Side-chain recognition at an antibody interface with LptA

The target is LptA from Psychromonas, a protein of the system that exports lipopolysaccharide to the bacterial outer membrane. Its site spans several strands and neighbouring loops, mixing hydrophobic patches with acidic and basic side chains.

Target sequence: MKKIKIGLISSALLFSLSAWALESDYVKPIHVSSISQHAKMKNNSITFVDDVLLTQGSIIIKADKLIVTRTAQPNHEQMLAKGNVATFYQTQEDGRPFNAQANSIHYDVAKSKITLTGNAQVKQLDSRINGAKIIYYLNTEELIVMSDKNNEKRVKTVFLPAQFEKNNNKPNSTKEK

Starting antibody Fv: VH: QVQLQESGPGLVKPSETLSLTCTVSGSSLNDAAWHWVRQPPGKGLEGLGVIYRNDEPGYNSALMSRVTISKDNSKSQVSLKMSSLTAADTAVYYCARYDPHELDAVWGQGTTVTVSS VL: DIQMTQSPSSLSASLGDRVTISCSASQGDYYNLNWYQQKPDGTVKLLIYYAFLRASGVPSRFSGSGSGTDYTLTISSLQPEDIATYYCQQDYSKPYTFGGGTKLEIK

Co-folded model of the target and the binder:
């Protein structure tokens, strides 16, 4: 009768299970639906047209058109959503709703990078930011806002804190923008 | 299988402070935002506030001078305090896990609070 | 705070009927609107999130539509277990606020 160790596995499994408690959206399967689609074998692409819906975990992209282009590397798809306007939604890691819109939303799957171009706007609760181009990294939740360099138009970071957020019993002078 | 259980005093006198506790099992408090909602007899749901994972709250503007929501991660508890009670504060009080996109919405059974002399 | 207006406040319908409930927000864009069902025993369940997505386990007869400030919940064929009060809730801005409710009864 020969019984060999079993204990060496349990510790690793427990840590693995803990790591999955907050599974990130960008590692989940991507689902796309639309009224119609068109494949271009020459360009290795598929175009989805009308009532386009992309979901990935809590991520929701709505658009009039979505072009999916594969590269030579697997899992390196480039996705371009277009609309007047196309929209992006996500529940962020802290549970807050995050909304964005633009004429064009580019999703680089390998880099976990969302690029909003043309009438770009991001809204997180009471904060609203407009820009010519906005970049959002899904893995870090980092946001980069770019202004129109052409003239006096400048992109402002607009935080519209509810009066009561600053006064959640004790006002705090914090930052303020 | 997330479970939420509200607890608190059932009967409270006017002008006193209400203290309610929501005990959470099956989820870390840092995995979601947490919501307090009440329902006066025969009336609809009224949100009191939410507290996010980073401890930032969002309170109902009509009540924010009297309401505080807090978390104690070590006890897996979300708390509601409401001062200066009146008969209008008589209601069923619910806690809920706020994450409509990742999990089923999970509400507690509610606890009845009566404010009476 | 965002004011949510629900109509009708109550509704009586026959089994198999198509039921439509409306919700209007004082301000908003995007799709940040949820629908909840409260059964007569007081239990509350999420039905629809992000205006049109069904929560897990919700029957396909429930659907949502709308955007911005105007939203609709539809029950395509009313069943006996659908006796409840239905609430919309915005999660567009803090604090999250509810509509006044629609009490649904079966005739």
């Amino acid at each position: 009768m020969k019984k060999i160790k079993i204990g060496l596995i349990s510790s690793a499994l427990l840590f693995s299970l803990s790591a999955w408690a907050l599974e990130s959206d960008y590692v989940k399967p991507i689902h796309v639906s639309s009224i119609s689609q068109h494949a271009k074998m020459k360009n290795n692409s598929i175009t989805f047209v009308d009532d386009v819906l992309l979901t990935q975990g809590s991520i929701i992209i709505k658009a009039d058109k979505l072009i999916v282009t594969r590269t030579a590397q697997p899992n390196h798809e480039q996705m371009l959503a277009k609309g007047n306007v196309a929209t992006f939604y996500q529940t962020q890691e802290d549970g807050r709703p995050f909304n964005a819109q633009a004429n064009s939303i580019h999703y680089d799957v390998a880099k976990s990078k969302i690029t909003l171009t043309g009438n770009a706007q991001v809204k997180q609760l009471d904060s609203r930011i407009n820009g010519a181009k906005i970049i959002y990294y899904l893995n870090t939740e980092e946001l980069i806002v770019m202004s129109d360099k052409n003239n006096e138009k400048r992109v402002k970071t607009v935080f519209l804190p509810a009066q009561f957020e600053k006064n959640n019993n004790k006002p705090n002078s914090t930052k303020e923008k | 299988q997330v479970q939420l259980q509200e607890s608190g005093p059932g009967l409270v006198k006017p002008s006193e402070t209400l203290s309610l506790t929501c005990t959470v099992s099956g989820s870390s408090l840092n995995d979601a935002a947490w919501h307090w909602v009440r329902q006066p007899p025969g009336k609809g749901l009224e949100g009191l506030g939410v507290i996010y994972r980073n401890d930032e709250p969002g309170y109902n503007s009509a009540l924010m001078s009297r309401v505080t929501i807090s978390k104690d991660n070590s006890k897996s508890q979300v708390s509601l305090k409401m001062s200066s009670l009146t008969a209008a504060d008589t209601a069923v009080y619910y806690c809920a896990r706020y994450d409509p996109h990742e999990l089923d919405a999970v509400w507690g059974q509610g606890t009845t609070v009566t404010v009476s002399s | 705070d965002i004011q949510m207006t629900q109509s009708p406040s109550s509704l009586s319908a026959s089994l198999g009927d198509r039921v439509t409930i409306s919700c209007s927000a004082s301000q908003g864009d995007y799709y940040n609107l949820n629908w909840y069902q409260q059964k007569p025993d007081g239990t509350v369940k999420l039905l629809i999130y992000y205006a049109f997505l069904r929560a897990s386990g919700v029957p396909s007869r429930f659907s949502g539509s709308g955007s911005g400030t105007d939203y609709t919940l539809t029950i395509s064929s009313l069943q006996p277990e659908d006796i409840a009060t239905y609430y919309c809730q915005q999660d567009y801005s803090k604090p999250y606020t509810f509509g006044g409710g629609t009490k649904l009864e079966i005739k």

All structures here are computed, and every gain, loss or tie is likewise an estimate rather than a measurement. Numbering is sequential along each chain. Antibody residues carry HC or LC for heavy or light chain, and unprefixed residues belong to the target. Each round edits the parent, the best design so far.

Round 1 combines HC D31E, HC H101Q and LC S93R. HC D31 has no lasting contact, HC H101 grazes S58 and T91, and LC S93 hydrogen-bonds to D126. Binding probably deteriorates sharply. The variant has no reliable placement on the target, so no single edit can be blamed.

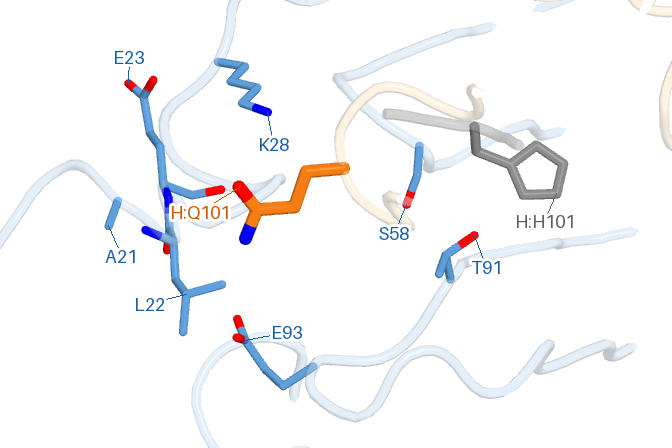
HC H101Q overlaid on the parent's pose near S58, T91 and E93, with the old side chain gray, the new orange and target residues blue. In every panel, a dashed line is a polar contact in that particular model; the description keeps to bonds found in a majority of the models.

Round 2 makes LC K94S, replacing a lysine that rests against L125. This sequence is predicted to bind more tightly and becomes the parent. The serine only brushes L125 and D126, while LC Y96 gains packing on P97. Removing a long, charged side chain may let the loop settle better beside the leucine.

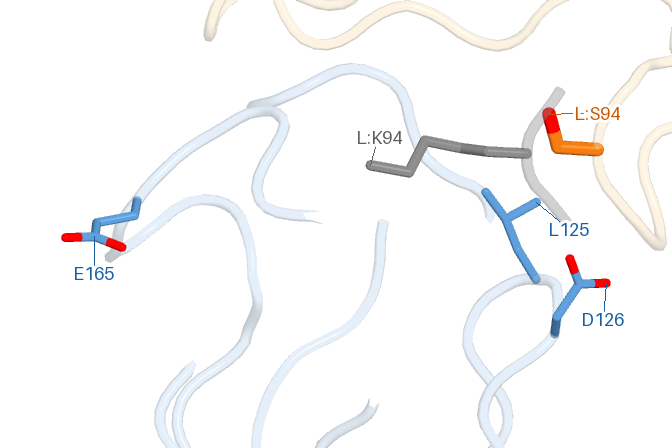
LC K94S with L125 and D126.

Round 3 makes HC D55W, at a position without steady target contact. The model suggests that this greatly diminishes binding. No credible pose emerges. The bulky indole may disturb the CDR-H2 loop, though contacts offer no explanation.

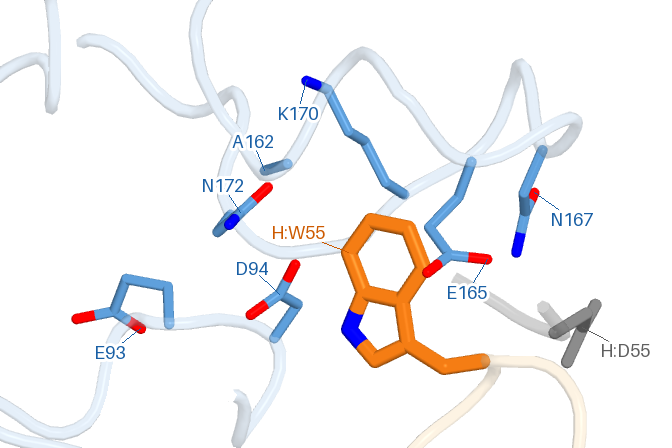
HC D55W with E93, D94 and E165.

Round 4 makes LC L53I, where the leucine packs against I60. Engagement with the target likely remains steady, and the parent stays. The isoleucine only skims the target's L53 and I60, suggesting that close packing here matters little.

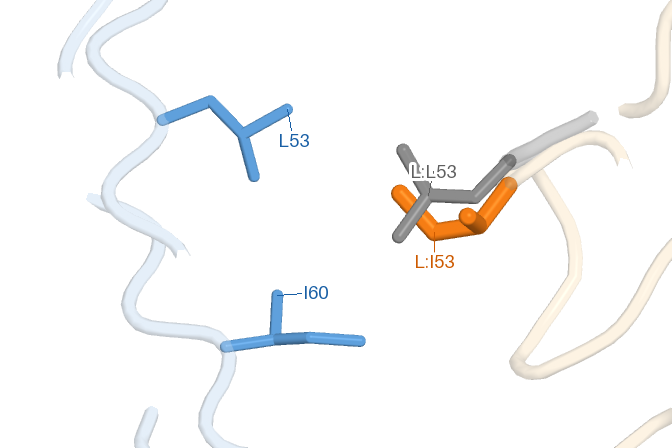
LC L53I with the target's L53 and I60.

Round 5 pairs HC N54S with LC Y92F. HC N54 lightly touches D94, R96, P161 and A162. LC Y92 packs on K123, bonds to it through the backbone and hydrogen-bonds to R128. Predicted affinity rises, and both edits are carried forward. HC S54 hydrogen-bonds to D94 through side chain and backbone, and HC R53 adds a backbone bond there. LC F92 keeps only its backbone bond. Better anchoring of the aspartate is a plausible cause, but neither edit is tested alone.

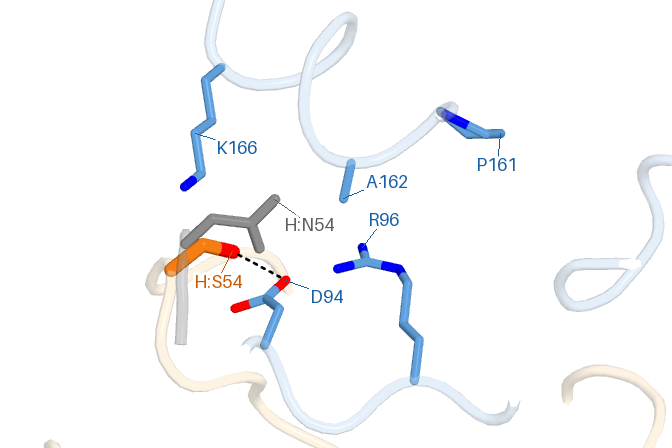
HC N54S with D94 and R96.

Round 6 combines HC R53N, HC E56N and LC F92R. HC R53 makes a salt bridge with E93 and contacts L22 and D94. HC E56 bridges to R96 but lies near the acidic E165, and LC F92 bonds to K123 through its backbone. The modelled grip is far looser, with no dependable pose. Removing both salt bridges while placing arginine near the basic K123 may be too costly.

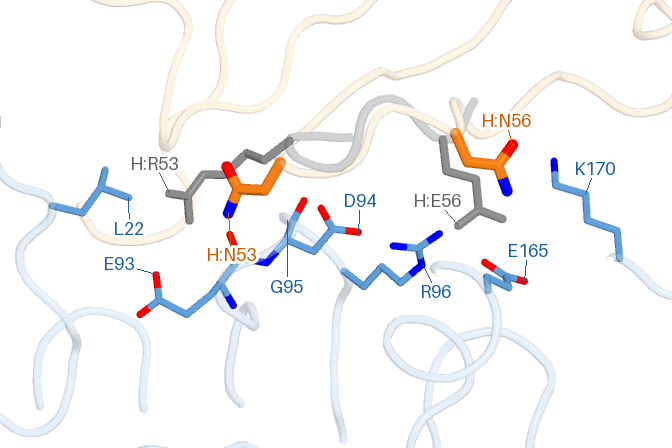
HC R53N and HC E56N overlaid on the parent's pose near E93, D94 and R96.

Round 7 pairs HC P100S with LC F92M. HC P100 packs on T91 and makes a backbone bond to S58, while LC F92 makes its own to K123. Binding probably persists unchanged, and the parent stays. HC S100 barely reaches S58 and T91. LC M92 preserves the K123 bond, which needs no particular side chain.

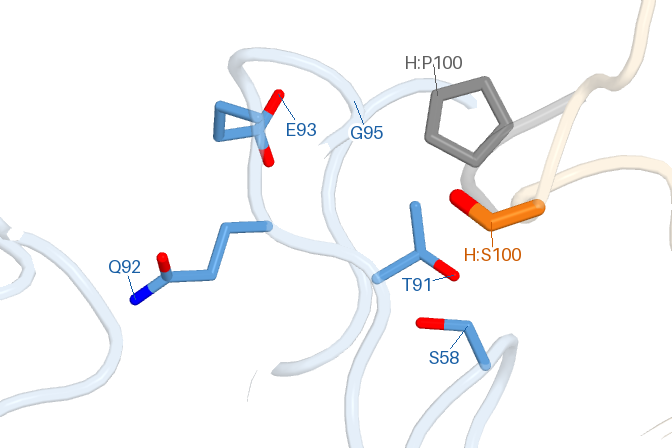
HC P100S with S58 and T91.

Round 8 pairs HC H101K with LC Y31P. In this parent, HC H101 packs on L22 and S24 and hydrogen-bonds to S58 and E93, while LC Y31 lies against K62. The sequence is expected to bind more loosely. HC K101 packs on E23, bridges to D25 and bonds to the T91 backbone, but LC P31 loses target contact and HC Y52 leaves D94. Proline may cost both aromatic packing and loop shape, outweighing the new charge pair.

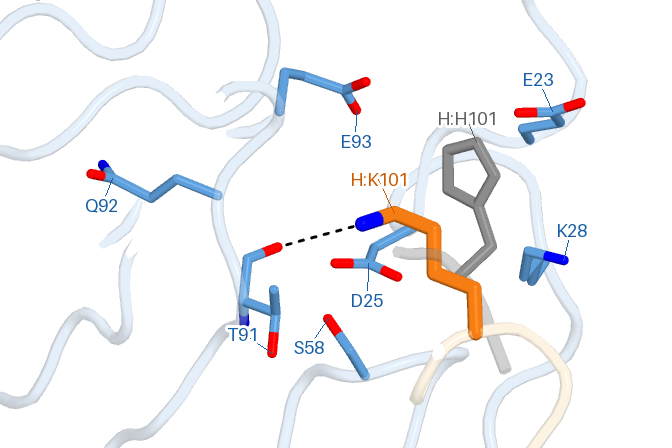
HC H101K with E23, D25 and T91.

Round 9 combines HC P57K, LC Y30F and LC Y31P. HC P57 has no stable contact. LC Y30 packs on N99, A100, Q101 and K123 and hydrogen-bonds to Q121, and LC Y31 meets K62. According to the model, binding likely diminishes steeply, and the pose is uncertain. LC Y31P is again a suspect, although removing the HC proline could also reshape a loop.

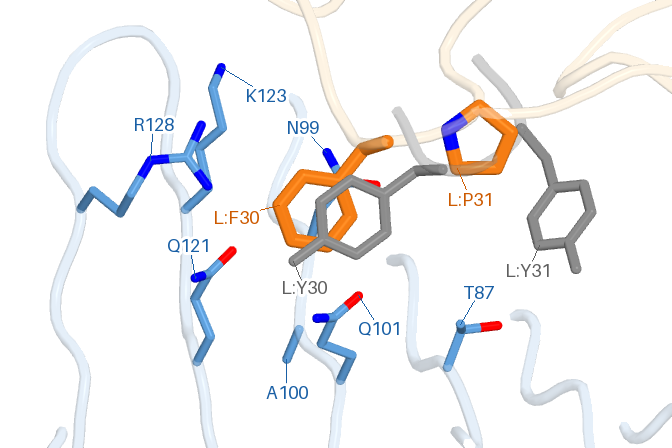
LC Y30F and LC Y31P with T87, N99, Q101 and Q121.

Round 10 makes LC F92Y, LC S93W and LC S94K. The old residues respectively bond to K123, bond to D126, and graze L125 and D126. Engagement likely fades markedly. LC Y92 regains its R128 bond, LC W93 packs on K123, L125 and D126, and LC K94 returns to L125. However, the D126 hydrogen bond disappears and LC Y96 leaves L125. Bulk in this loop seems a poor substitute for a small polar partner to the aspartate.

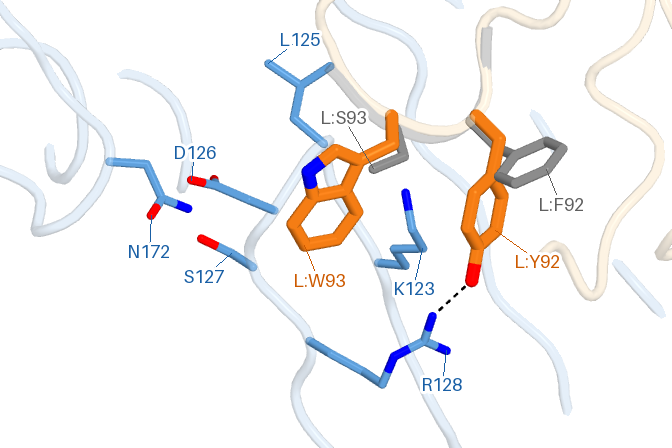
LC S93W and LC F92Y with K123, L125, D126 and R128, the parent overlaid on the variant's pose.

Round 11 combines HC R53K, HC P100F and LC F92Y. HC R53 engages L22, E93 and D94, HC P100 contacts S58 and T91, and LC F92 bonds to K123. Computed affinity stays level, so the parent remains. HC K53 loses the E93 salt bridge but keeps the backbone bonds to D94. HC F100 makes only glancing contact, and LC Y92 recovers the R128 bond. The salt bridge may be dispensable, or gains and losses may cancel.

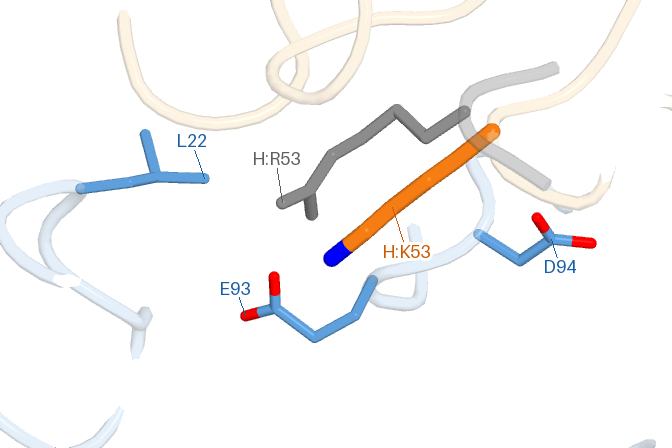
HC R53K with L22, E93 and D94.

Round 12 combines HC A33V, HC H101K and LC Y30F. HC A33 scarcely touches G95, HC H101 contacts L22, S24, S58 and E93, and LC Y30 lies across N99 to Q101 and K123 while bonding to Q121. The predicted grip is tighter, and this variant becomes the parent. HC V33 and HC P100 now pack on G95, whose lack of a side chain allows close approach. HC K101 bridges to D25 and bonds to the T91 backbone. LC F30 trades Q121 and K123 for T87. Snugger packing and charge pairing may both help, and the result points further toward LC Y31P as the liability in round 8.

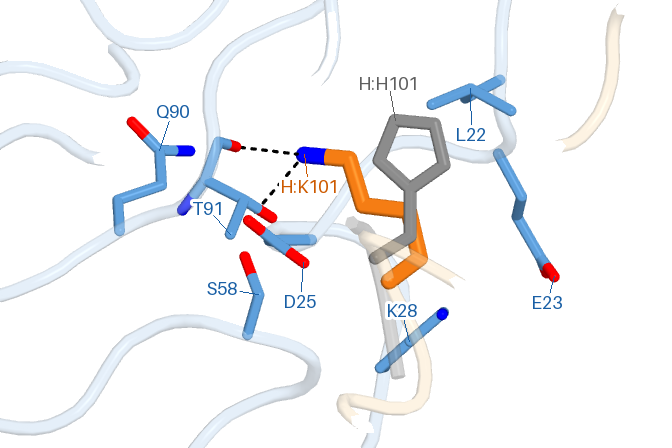
HC H101K with L22, D25 and T91.

Round 13 pairs HC S54N with LC N32H. The serine hydrogen-bonds to D94 and the asparagine to N99. Binding probably deteriorates. LC H32 keeps the N99 bond and adds packing on Y89 and N99, but HC N54 merely rests on D94. HC R53 loses a bond to D94, and HC K101 its bond to T91. The larger side chains may unsettle this polar network.

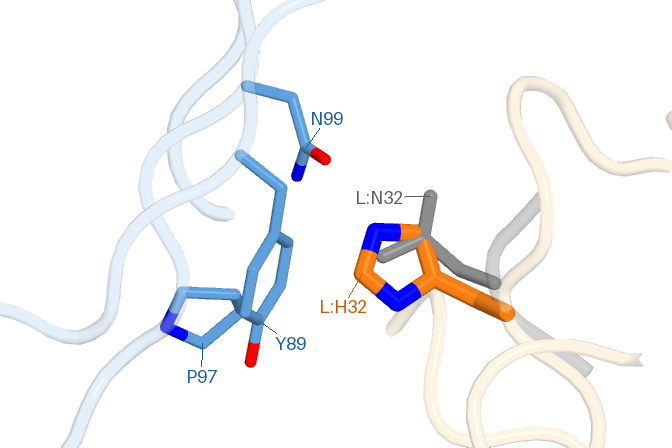
LC N32H with Y89, P97 and N99.

Round 14 combines HC K101R, LC N32K and LC S94N. HC K101 contacts L22, D25 and T91, LC N32 bonds to N99, and LC S94 brushes D126. The sequence is predicted to bind more loosely. HC R101 bridges to both D25 and E93, and LC N94 still just brushes D126. But the pose shifts, LC K32 loses the N99 bond, and the links from LC D29 to R128 and LC S93 to D126 break. The extra salt bridge apparently cannot repay these losses.

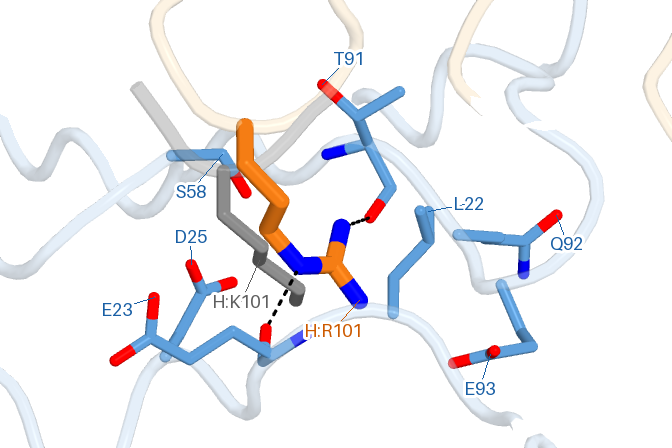
HC K101R with D25, T91 and E93.

Round 15 pairs HC S54N with HC Y59H. The serine bonds to D94 and the tyrosine packs on K170. The model indicates little effect on binding, and the parent stays. HC N54 again gives up the D94 bonds and HC H59 loses contact, while LC Y96 regains L125. This tempers the case for serine in round 5 and suggests that LC N32H drives the decline in round 13.

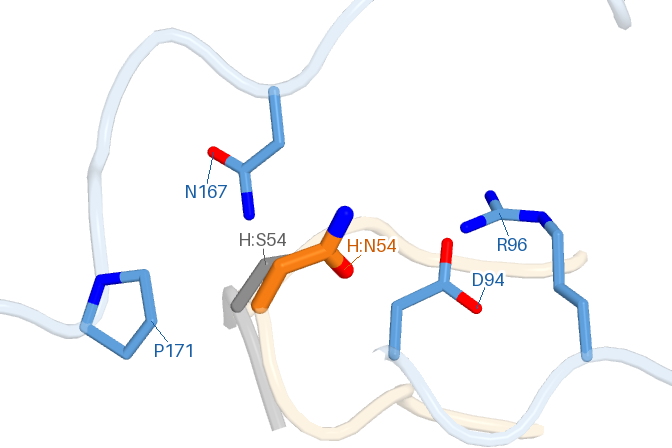
HC S54N with D94 and R96.

The best design is that of round 12, carrying HC A33V, HC N54S, HC H101K, LC Y30F, LC Y92F and LC K94S. It has a confidently modelled interface and is predicted to bind far better than the start.

Final Fv: VH: QVQLQESGPGLVKPSETLSLTCTVSGSSLNDAVWHWVRQPPGKGLEGLGVIYRSDEPGYNSALMSRVTISKDNSKSQVSLKMSSLTAADTAVYYCARYDPKELDAVWGQGTTVTVSS VL: DIQMTQSPSSLSASLGDRVTISCSASQGDFYNLNWYQQKPDGTVKLLIYYAFLRASGVPSRFSGSGSGTDYTLTISSLQPEDIATYYCQQDFSSPYTFGGGTKLEIK

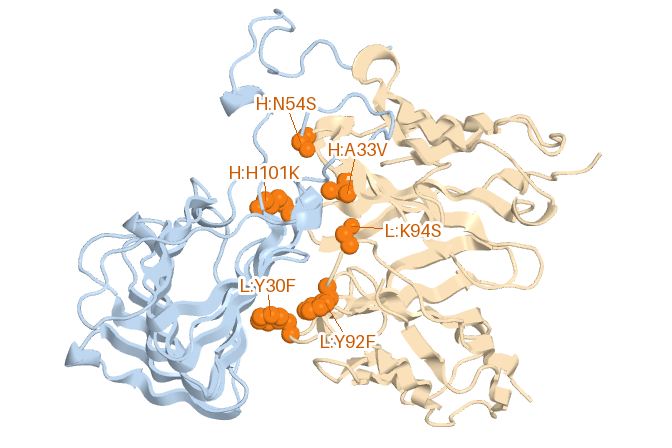
The final complex, with the target pale blue, the antibody pale orange and changed side chains as orange spheres.

Against this target, the predictions favor complementary charges: basic HC R53 and HC K101 for E93 and D25, and acidic HC E56, HC E102 and LC D29 for R96, K28 and R128. They favor compact side chains at close quarters, with HC V33 on G95, LC N32 bonding to N99, LC S93 to D126, and LC S94 beside it. Aromatic LC F30, LC Y31, LC Y50 and LC F52 cover the strand surface around I60, K62, T87, Y89 and N99. HC 54, HC 100, LC 53 and LC 92 appear more tolerant. The predictions disfavor tryptophan at HC 55 and lysine at LC 94. Less certainly, since these edits come in groups, they also disfavor proline at LC 31, larger side chains at LC 32 and LC 93, and stripping both charges from HC 53 and HC 56.